Minibinder variants against a TetR family transcriptional regulator

The binder covers a mostly helical surface of a TetR family transcriptional regulator from Actinomycetes, where a largely nonpolar strip runs between charged side chains. Two helices of the 66-residue minibinder lie against it.

Target sequence: MSRAERERQILDAATVEFGRRGYAYASLTDIASAAGVSRPLLYAYFGSRDGLHSACVRQAGSILIDSLSRVRSDSGAQGDYPSPLATIFIALERRTQYWSTIYDHTLPRSSPGYAAAQEFQHVLTTMSALCLPDTIADADSDDRSLLHALWFSTISTTISWWSERPDKAPQEMVERWLRLLAPLSHAATASGPRQLDYALPTRARRQGCGSRHEPR

Starting binder: MSKLDRLVEQLWKALKKLKKKKAKKGNDSEPSLEEKQKLMKAWVKAYFENGGNVDPDDIDLDDIDD

Folding the sequences together gives this model.
Amino acid sequence: MSRAERERQILDAATVEFGRRGYAYASLTDIASAAGVSRPLLYAYFGSRDGLHSACVRQAGSILIDSLSRVRSDSGAQGDYPSPLATIFIALERRTQYWSTIYDHTLPRSSPGYAAAQEFQHVLTTMSALCLPDTIADADSDDRSLLHALWFSTISTTISWWSERPDKAPQEMVERWLRLLAPLSHAATASGPRQLDYALPTRARRQGCGSRHEPR
Amino acid sequence: MSKLDRLVEQLWKALKKLKKKKAKKGNDSEPSLEEKQKLMKAWVKAYFENGGNVDPDDIDLDDIDD
């Protein structure tokens, strides 16, 4: 096994642990055990706990960017692209630990990994704006910013919920999201006949990638 | 304006430039999901090459609609 392959194997085990427990509560002993190495070998490869964590952040960011940039274009199903919402859940199937590593609320601002996580958060959150309807390009810039923030918050919460339920297929996640959140968008903008017209007070219109969500 | 807001606006400006390029070639359709994915990859490349800032002019649109 090459050094690069061993580093990747250690990083995979570390990402599972950091993604599950957060930076603050992750166990280097459990990481070493899961990777089949000693703790001294972790330090030899990565220098420190923060060195290991920073490497995990960079790996997670790269994997997520690659996954979100590539949906079915390589699978050969030409002209059969999923919706923008489905694209997100397909890309994140069995990758929510990488999301949790990047969007880790236990990570101290003083940590070396914080700045790297912030950079990937900026990139990943910006990429999600392409899931919004194309018509929003002509809207007021404050409306675009607010709609994007609301949409992203809803998707991020959904991914966090899904991370504890990894057996759920991406298609189920899309169906649940649409069933629960699309009516909230309709209730905010609709004058039509909907059973959920009575569920929420009237709100600013919500248009999500693949059609949806609400603030909390 | 936050850094995130600036980045999102830069991405929207890049999308508008792609629409204009397509229209000059006689294609008035909205960008496809595939074209958006290619734009996103180019935007990400520019982001890291330019130290965390993206000028829409730094994005190579020629690779997207070939």

The target's strip includes I65, L68, V123, T126, M127 and L130, bordered by E119, D134 and R144. Structures and outcomes alike are computed, so every statement about binding is a prediction rather than a measurement. Each variant alters the working design, the best binder so far.

1. K19→E and E34→L. K19, in the first helix, grazes target D134, while E34, in the second, hydrogen-bonds to and lies against target Y81. With these changes in the binder, predicted affinity falls sharply. No reliable pose emerges. Leucine cannot make the side-chain hydrogen bond, and E19 may repel D134, but either could be responsible. The starting design stays.

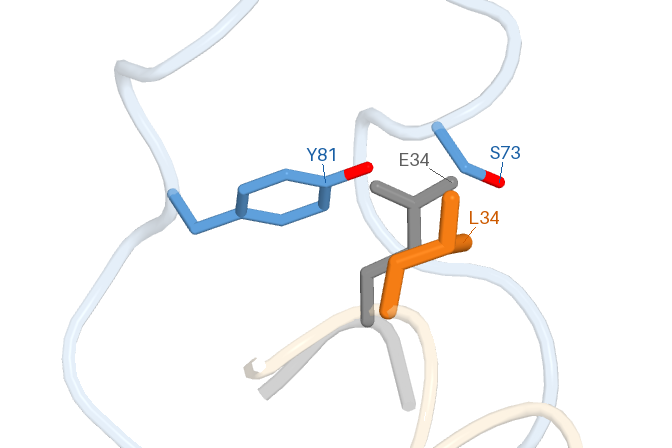
E34→L overlaid on the earlier pose near target S73 and Y81, with the old side chain gray, the new one orange and target residues blue. Each close-up shows one of several predicted models, with close polar atoms joined by dashes; some don't hold up in repeat predictions, and the text doesn't count them.

2. L11→H and L15→M, both in the first helix. L11 rests on target T126 and L130, and L15 just reaches L130. The computed result is much weaker binding. H11 keeps L130 but loses T126, M15 finds no steady partner, and binder L7 also leaves T126. Polar histidine probably suits this patch poorly, though its effect is not isolated. Both changes are dropped.

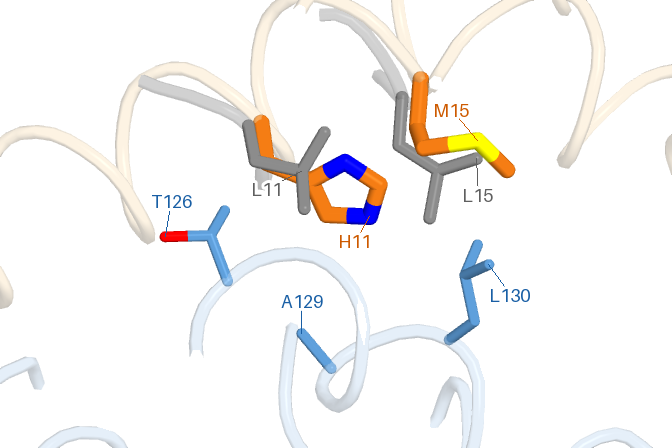
L11→H and L15→M with target T126, A129 and L130.

3. V8→T and L15→F. On the first helix, V8 touches target T126, and L15 sits at the edge of target L130. The model suggests that the pair enhances recognition of the target. T8 keeps T126 and adds target A129, F15 spans target L130, D134 and A137, and binder W12 gains A129 and L130. The larger ring plausibly fills space that leucine leaves open, although threonine may contribute. Both enter the working design.

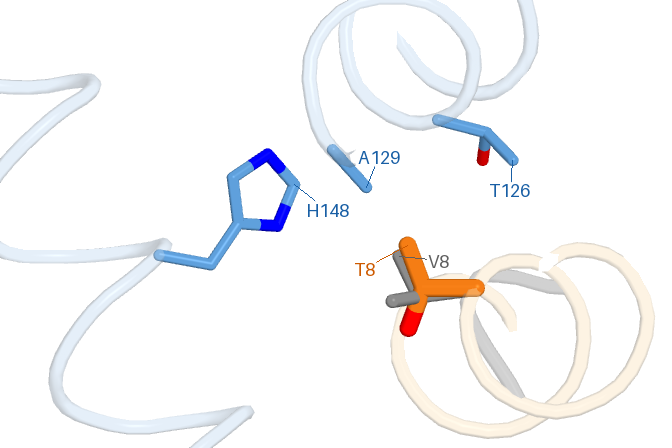
V8→T with target T126, A129 and H148.

4. D5→N and K36→A. D5, early in the first helix, hydrogen-bonds to target S145. K36, in the second, forms a salt bridge with target D134 and a hydrogen bond to the backbone of target L130. The predicted effect is to lower affinity greatly. The binder can no longer be placed with confidence. Alanine can make neither of lysine's bonds, a likely cost, but removing D5's charge may also matter. Neither change is kept.

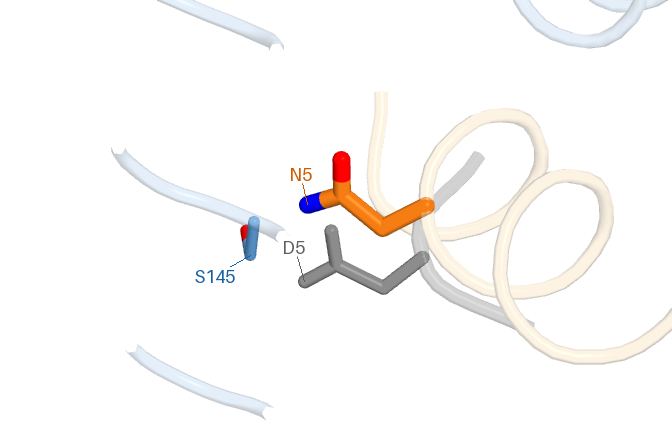
D5→N overlaid on the earlier pose beside target S145.

5. V44→A. This second-helix valine contacts target M127. With alanine in its place, predicted affinity rises. A44 only brushes target I65, V123 and M127, but binder K3 gains a salt bridge to target E119, and binder Q37 engages target S69 and the L68 backbone. A smaller side chain may let the helices settle more favorably. The change is carried forward.

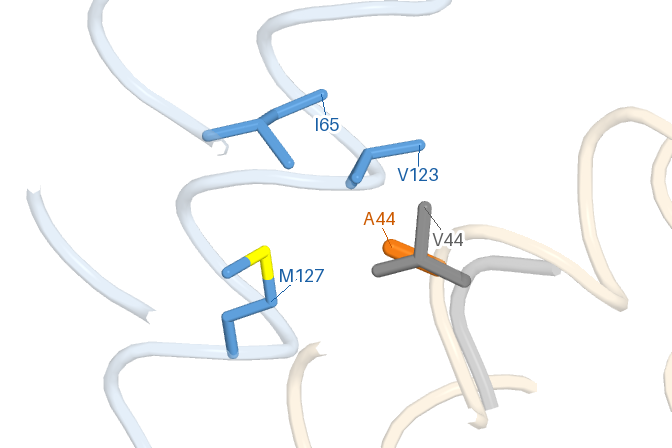
V44→A with target I65, V123 and M127.

6. L33→Y and K36→M. L33, early in the second helix, touches target P82, while K36 bonds to target D134 and the L130 backbone. Computed binding is far weaker. Y33 spreads over target Y81 through P84. M36 still touches L130 but makes neither polar bond, and binder W12 loses target A129 and R144. The added packing apparently cannot replace lysine's bonds, though tyrosine could itself shift the fit. The working design stands.

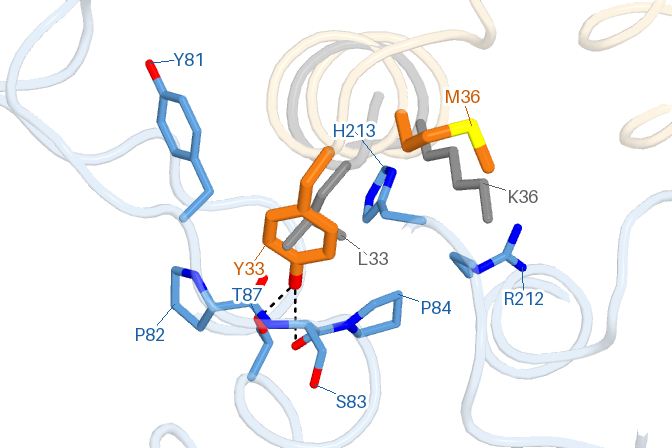
L33→Y and K36→M with target Y81, P82, S83, P84 and T87.

7. M40→K. From the middle of the second helix, M40 nestles against target L68, M127 and L130. The model suggests that this change severely hinders recognition. It yields no dependable pose, probably because burying a charge among nonpolar side chains is costly. Methionine stays.

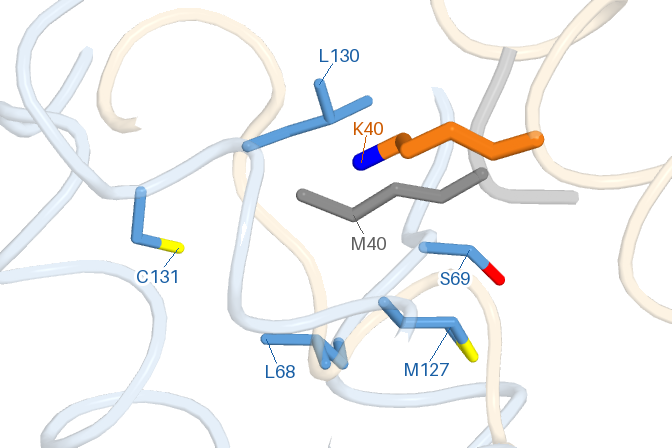
M40→K overlaid on the earlier pose among target L68, S69, M127, L130 and C131.

8. N27→D. N27 lies in the loop between the helices, with no steady target contact. The change leaves predicted affinity about the same. D27 has no steady partner either, which likely explains the indifference. It is not carried forward.

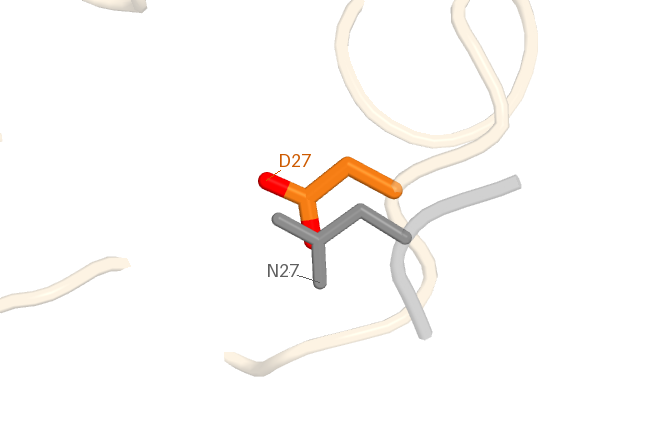
N27→D, with no target residue close enough to draw.

9. K3→V and K36→H. K3, at the start of the first helix, pairs with target E119 and leans on target H122. K36 engages target D134 and L130. With both changes in place, expected affinity drops steeply. No trustworthy pose results. Valine is uncharged and histidine mostly neutral, so the loss of either salt bridge, or both, is a plausible cause. The lysines remain.

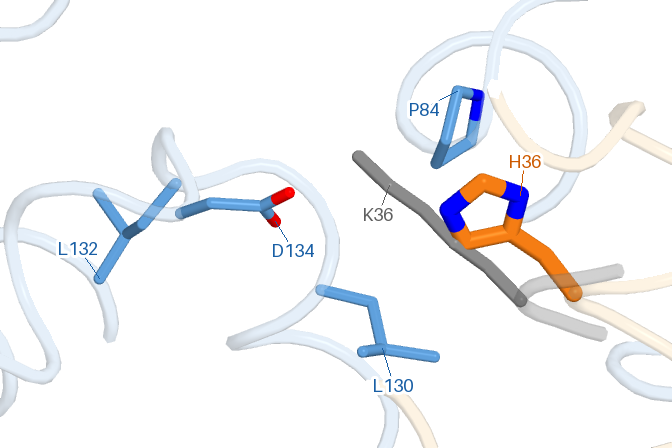
K36→H with target P84, L130, L132 and D134.

10. E34→D. In the working design, this second-helix glutamate has no persistent target contact. Computed binding is essentially unaltered. D34 touches target V71, but the shorter side chain carries the same charge and seems to add little. E34 is retained.

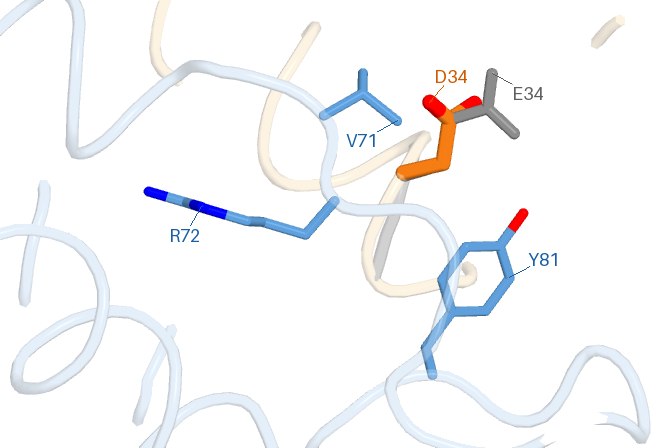
E34→D with target V71, R72 and Y81.

11. L7→Y and P31→Y. L7, in the first helix, lies on target H122 and T126, and P31, in the connecting loop, skims target D134. The model suggests that the pair strongly hinders recognition. Both tyrosines keep those partners, yet binder K3 loses target E119 and H122, and binder W43 loses target M127. Extra bulk at position 7 may displace the helix end, or removing proline may loosen the loop. Both changes are discarded.

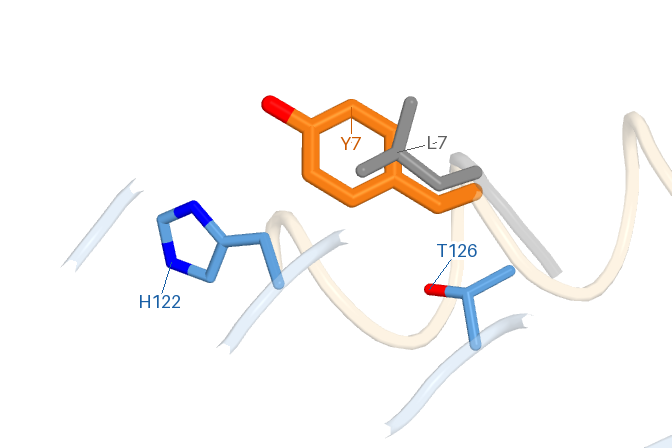
L7→Y with target H122 and T126.

12. A44→I and Y47→L, both in the second helix. A44 lightly touches target I65, V123 and M127. Y47 hydrogen-bonds to target E119 and covers V123. The predicted effect is a large loss of affinity. The model settles on no reliable pose. Leucine lacks tyrosine's hydroxyl, and isoleucine may crowd a site where alanine already outperforms valine. The working design is unchanged.

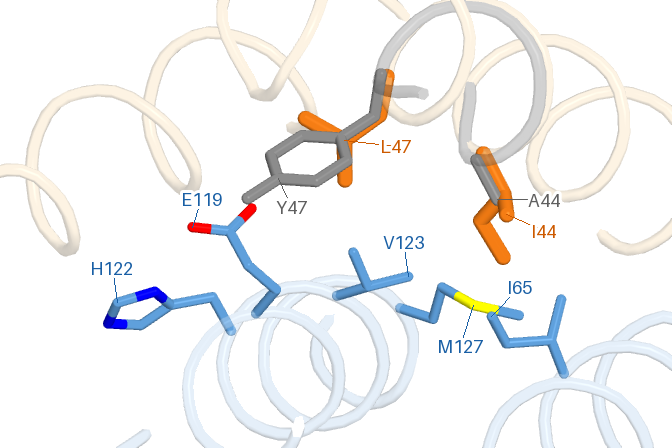
A44→I and Y47→L overlaid on the earlier pose with target I65, E119, H122, V123 and M127.

13. K24→A and W43→F. K24, late in the first helix, has no steady target partner. W43, in the second, sits on target V123, T126 and M127. With these changes in the binder, predicted affinity rises. F43 keeps the same partners and A24 still has none. Binder Y47 gains target H122, while binder T8 loses T126. The smaller ring may fit the strip better, though alanine could help by favoring the helix. Both join the working design.

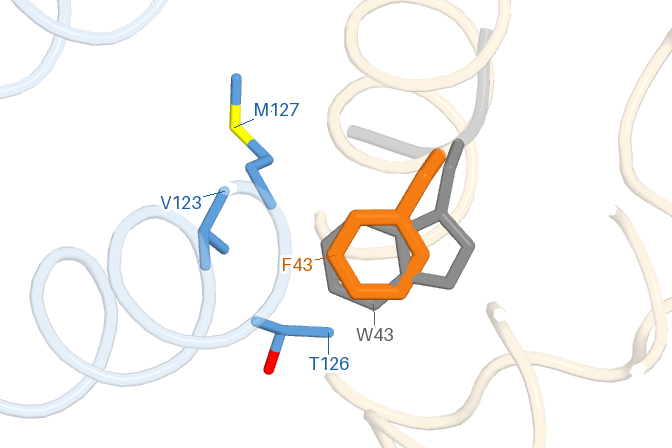
W43→F with target V123, T126 and M127.

14. M40→K and D65→A. M40 contacts target L68, S69, M127 and L130, whereas D65, in the binder's tail, makes no lasting contact. Computed binding is much weaker. The placement is uncertain, as it is with M40→K alone, so a buried lysine is the likely cause. Neither change is adopted.

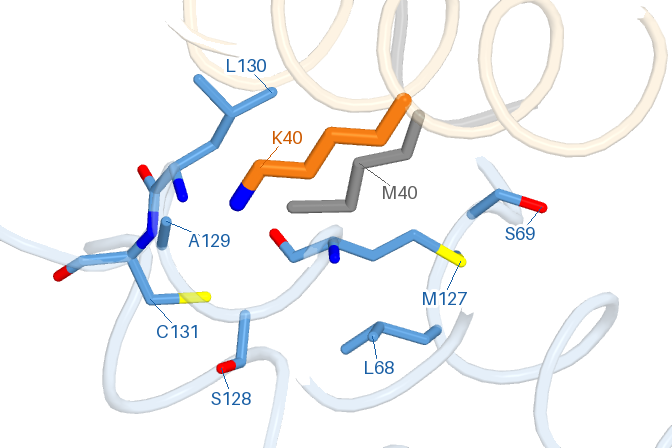
M40→K overlaid on the earlier pose with target L68, S69 and M127 through C131.

15. D5→E and F48→N. D5 hydrogen-bonds to target S145, and F48, late in the second helix, rests against target I65, F120 and V123. The model suggests that recognition suffers badly. No convincing pose is found. Small, polar asparagine probably leaves that nonpolar patch uncovered, and the longer glutamate may also misalign the hydrogen bond. Both changes are dropped.

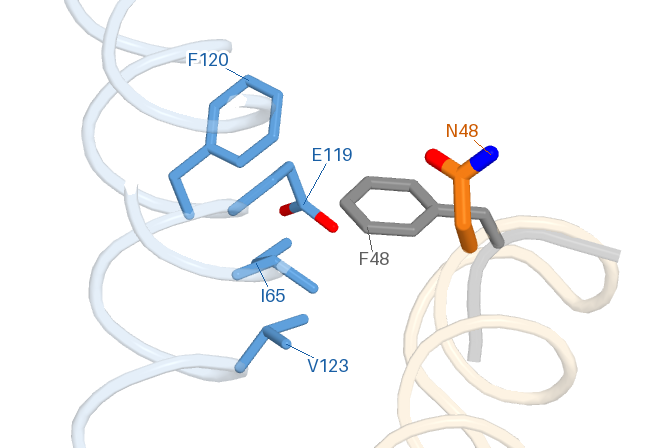
F48→N overlaid on the earlier pose with target I65, E119, F120 and V123.

16. K16→R and F43→M. K16, in the first helix, forms a salt bridge with target D138 and hydrogen-bonds to the backbone of target A137. F43 covers target V123, T126 and M127. The predicted effect is to lower affinity sharply. R16 keeps A137 but loses the salt bridge and sits near positively charged target R144. M43 has no steady contact, and binder L11 and W12 both lose target L130. Charge repulsion and the missing ring could each contribute. The working design stands.

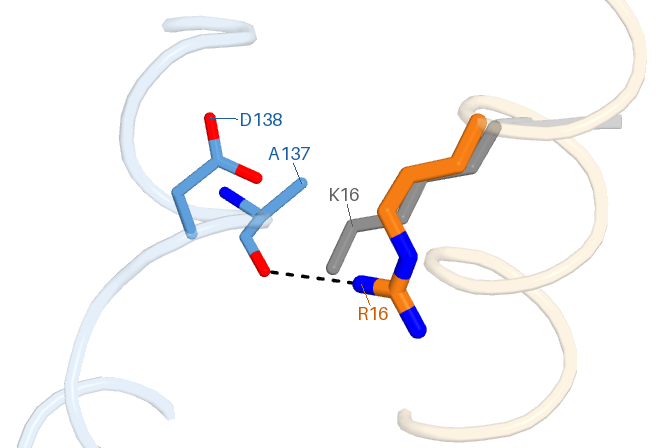
K16→R with target A137 and D138.

The best design overall is variant 13, which carries V8→T, L15→F, K24→A, W43→F and V44→A. It is predicted to bind far better than the start, with a confidently modelled interface.

Final binder: MSKLDRLTEQLWKAFKKLKKKKAAKGNDSEPSLEEKQKLMKAFAKAYFENGGNVDPDDIDLDDIDD

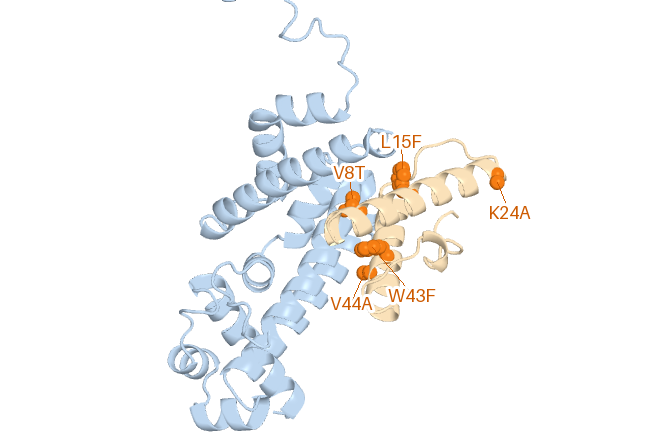
The final complex, with the target pale blue, the binder pale orange and side chains that differ from the start as orange spheres.

The predictions favor a nonpolar binder face sized to the target's strip. That means leucines at binder positions 7 and 11, methionine at 40 and a small residue at 44, together with aromatic rings at 12, 15, 43, 47 and 48. Phenylalanine appears to suit both 15 and 43. Around this core, the favored design pairs binder K3, K16 and K36 with target E119, D138 and D134, respectively, and binder E9 with target R144. Binder D5 and Y47 hydrogen-bond to target S145 and E119.

The predictions argue against charged or polar replacements at binder positions 11, 40 and 48, added bulk at 44 and perhaps 7, and removal of the salt-bridging lysines. Every variant that replaces K36 is predicted to bind far worse, though always alongside another change. The preferences at 40 and 44 are the clearest, because single changes isolate them; the rest are inferred from paired changes or modelled contacts.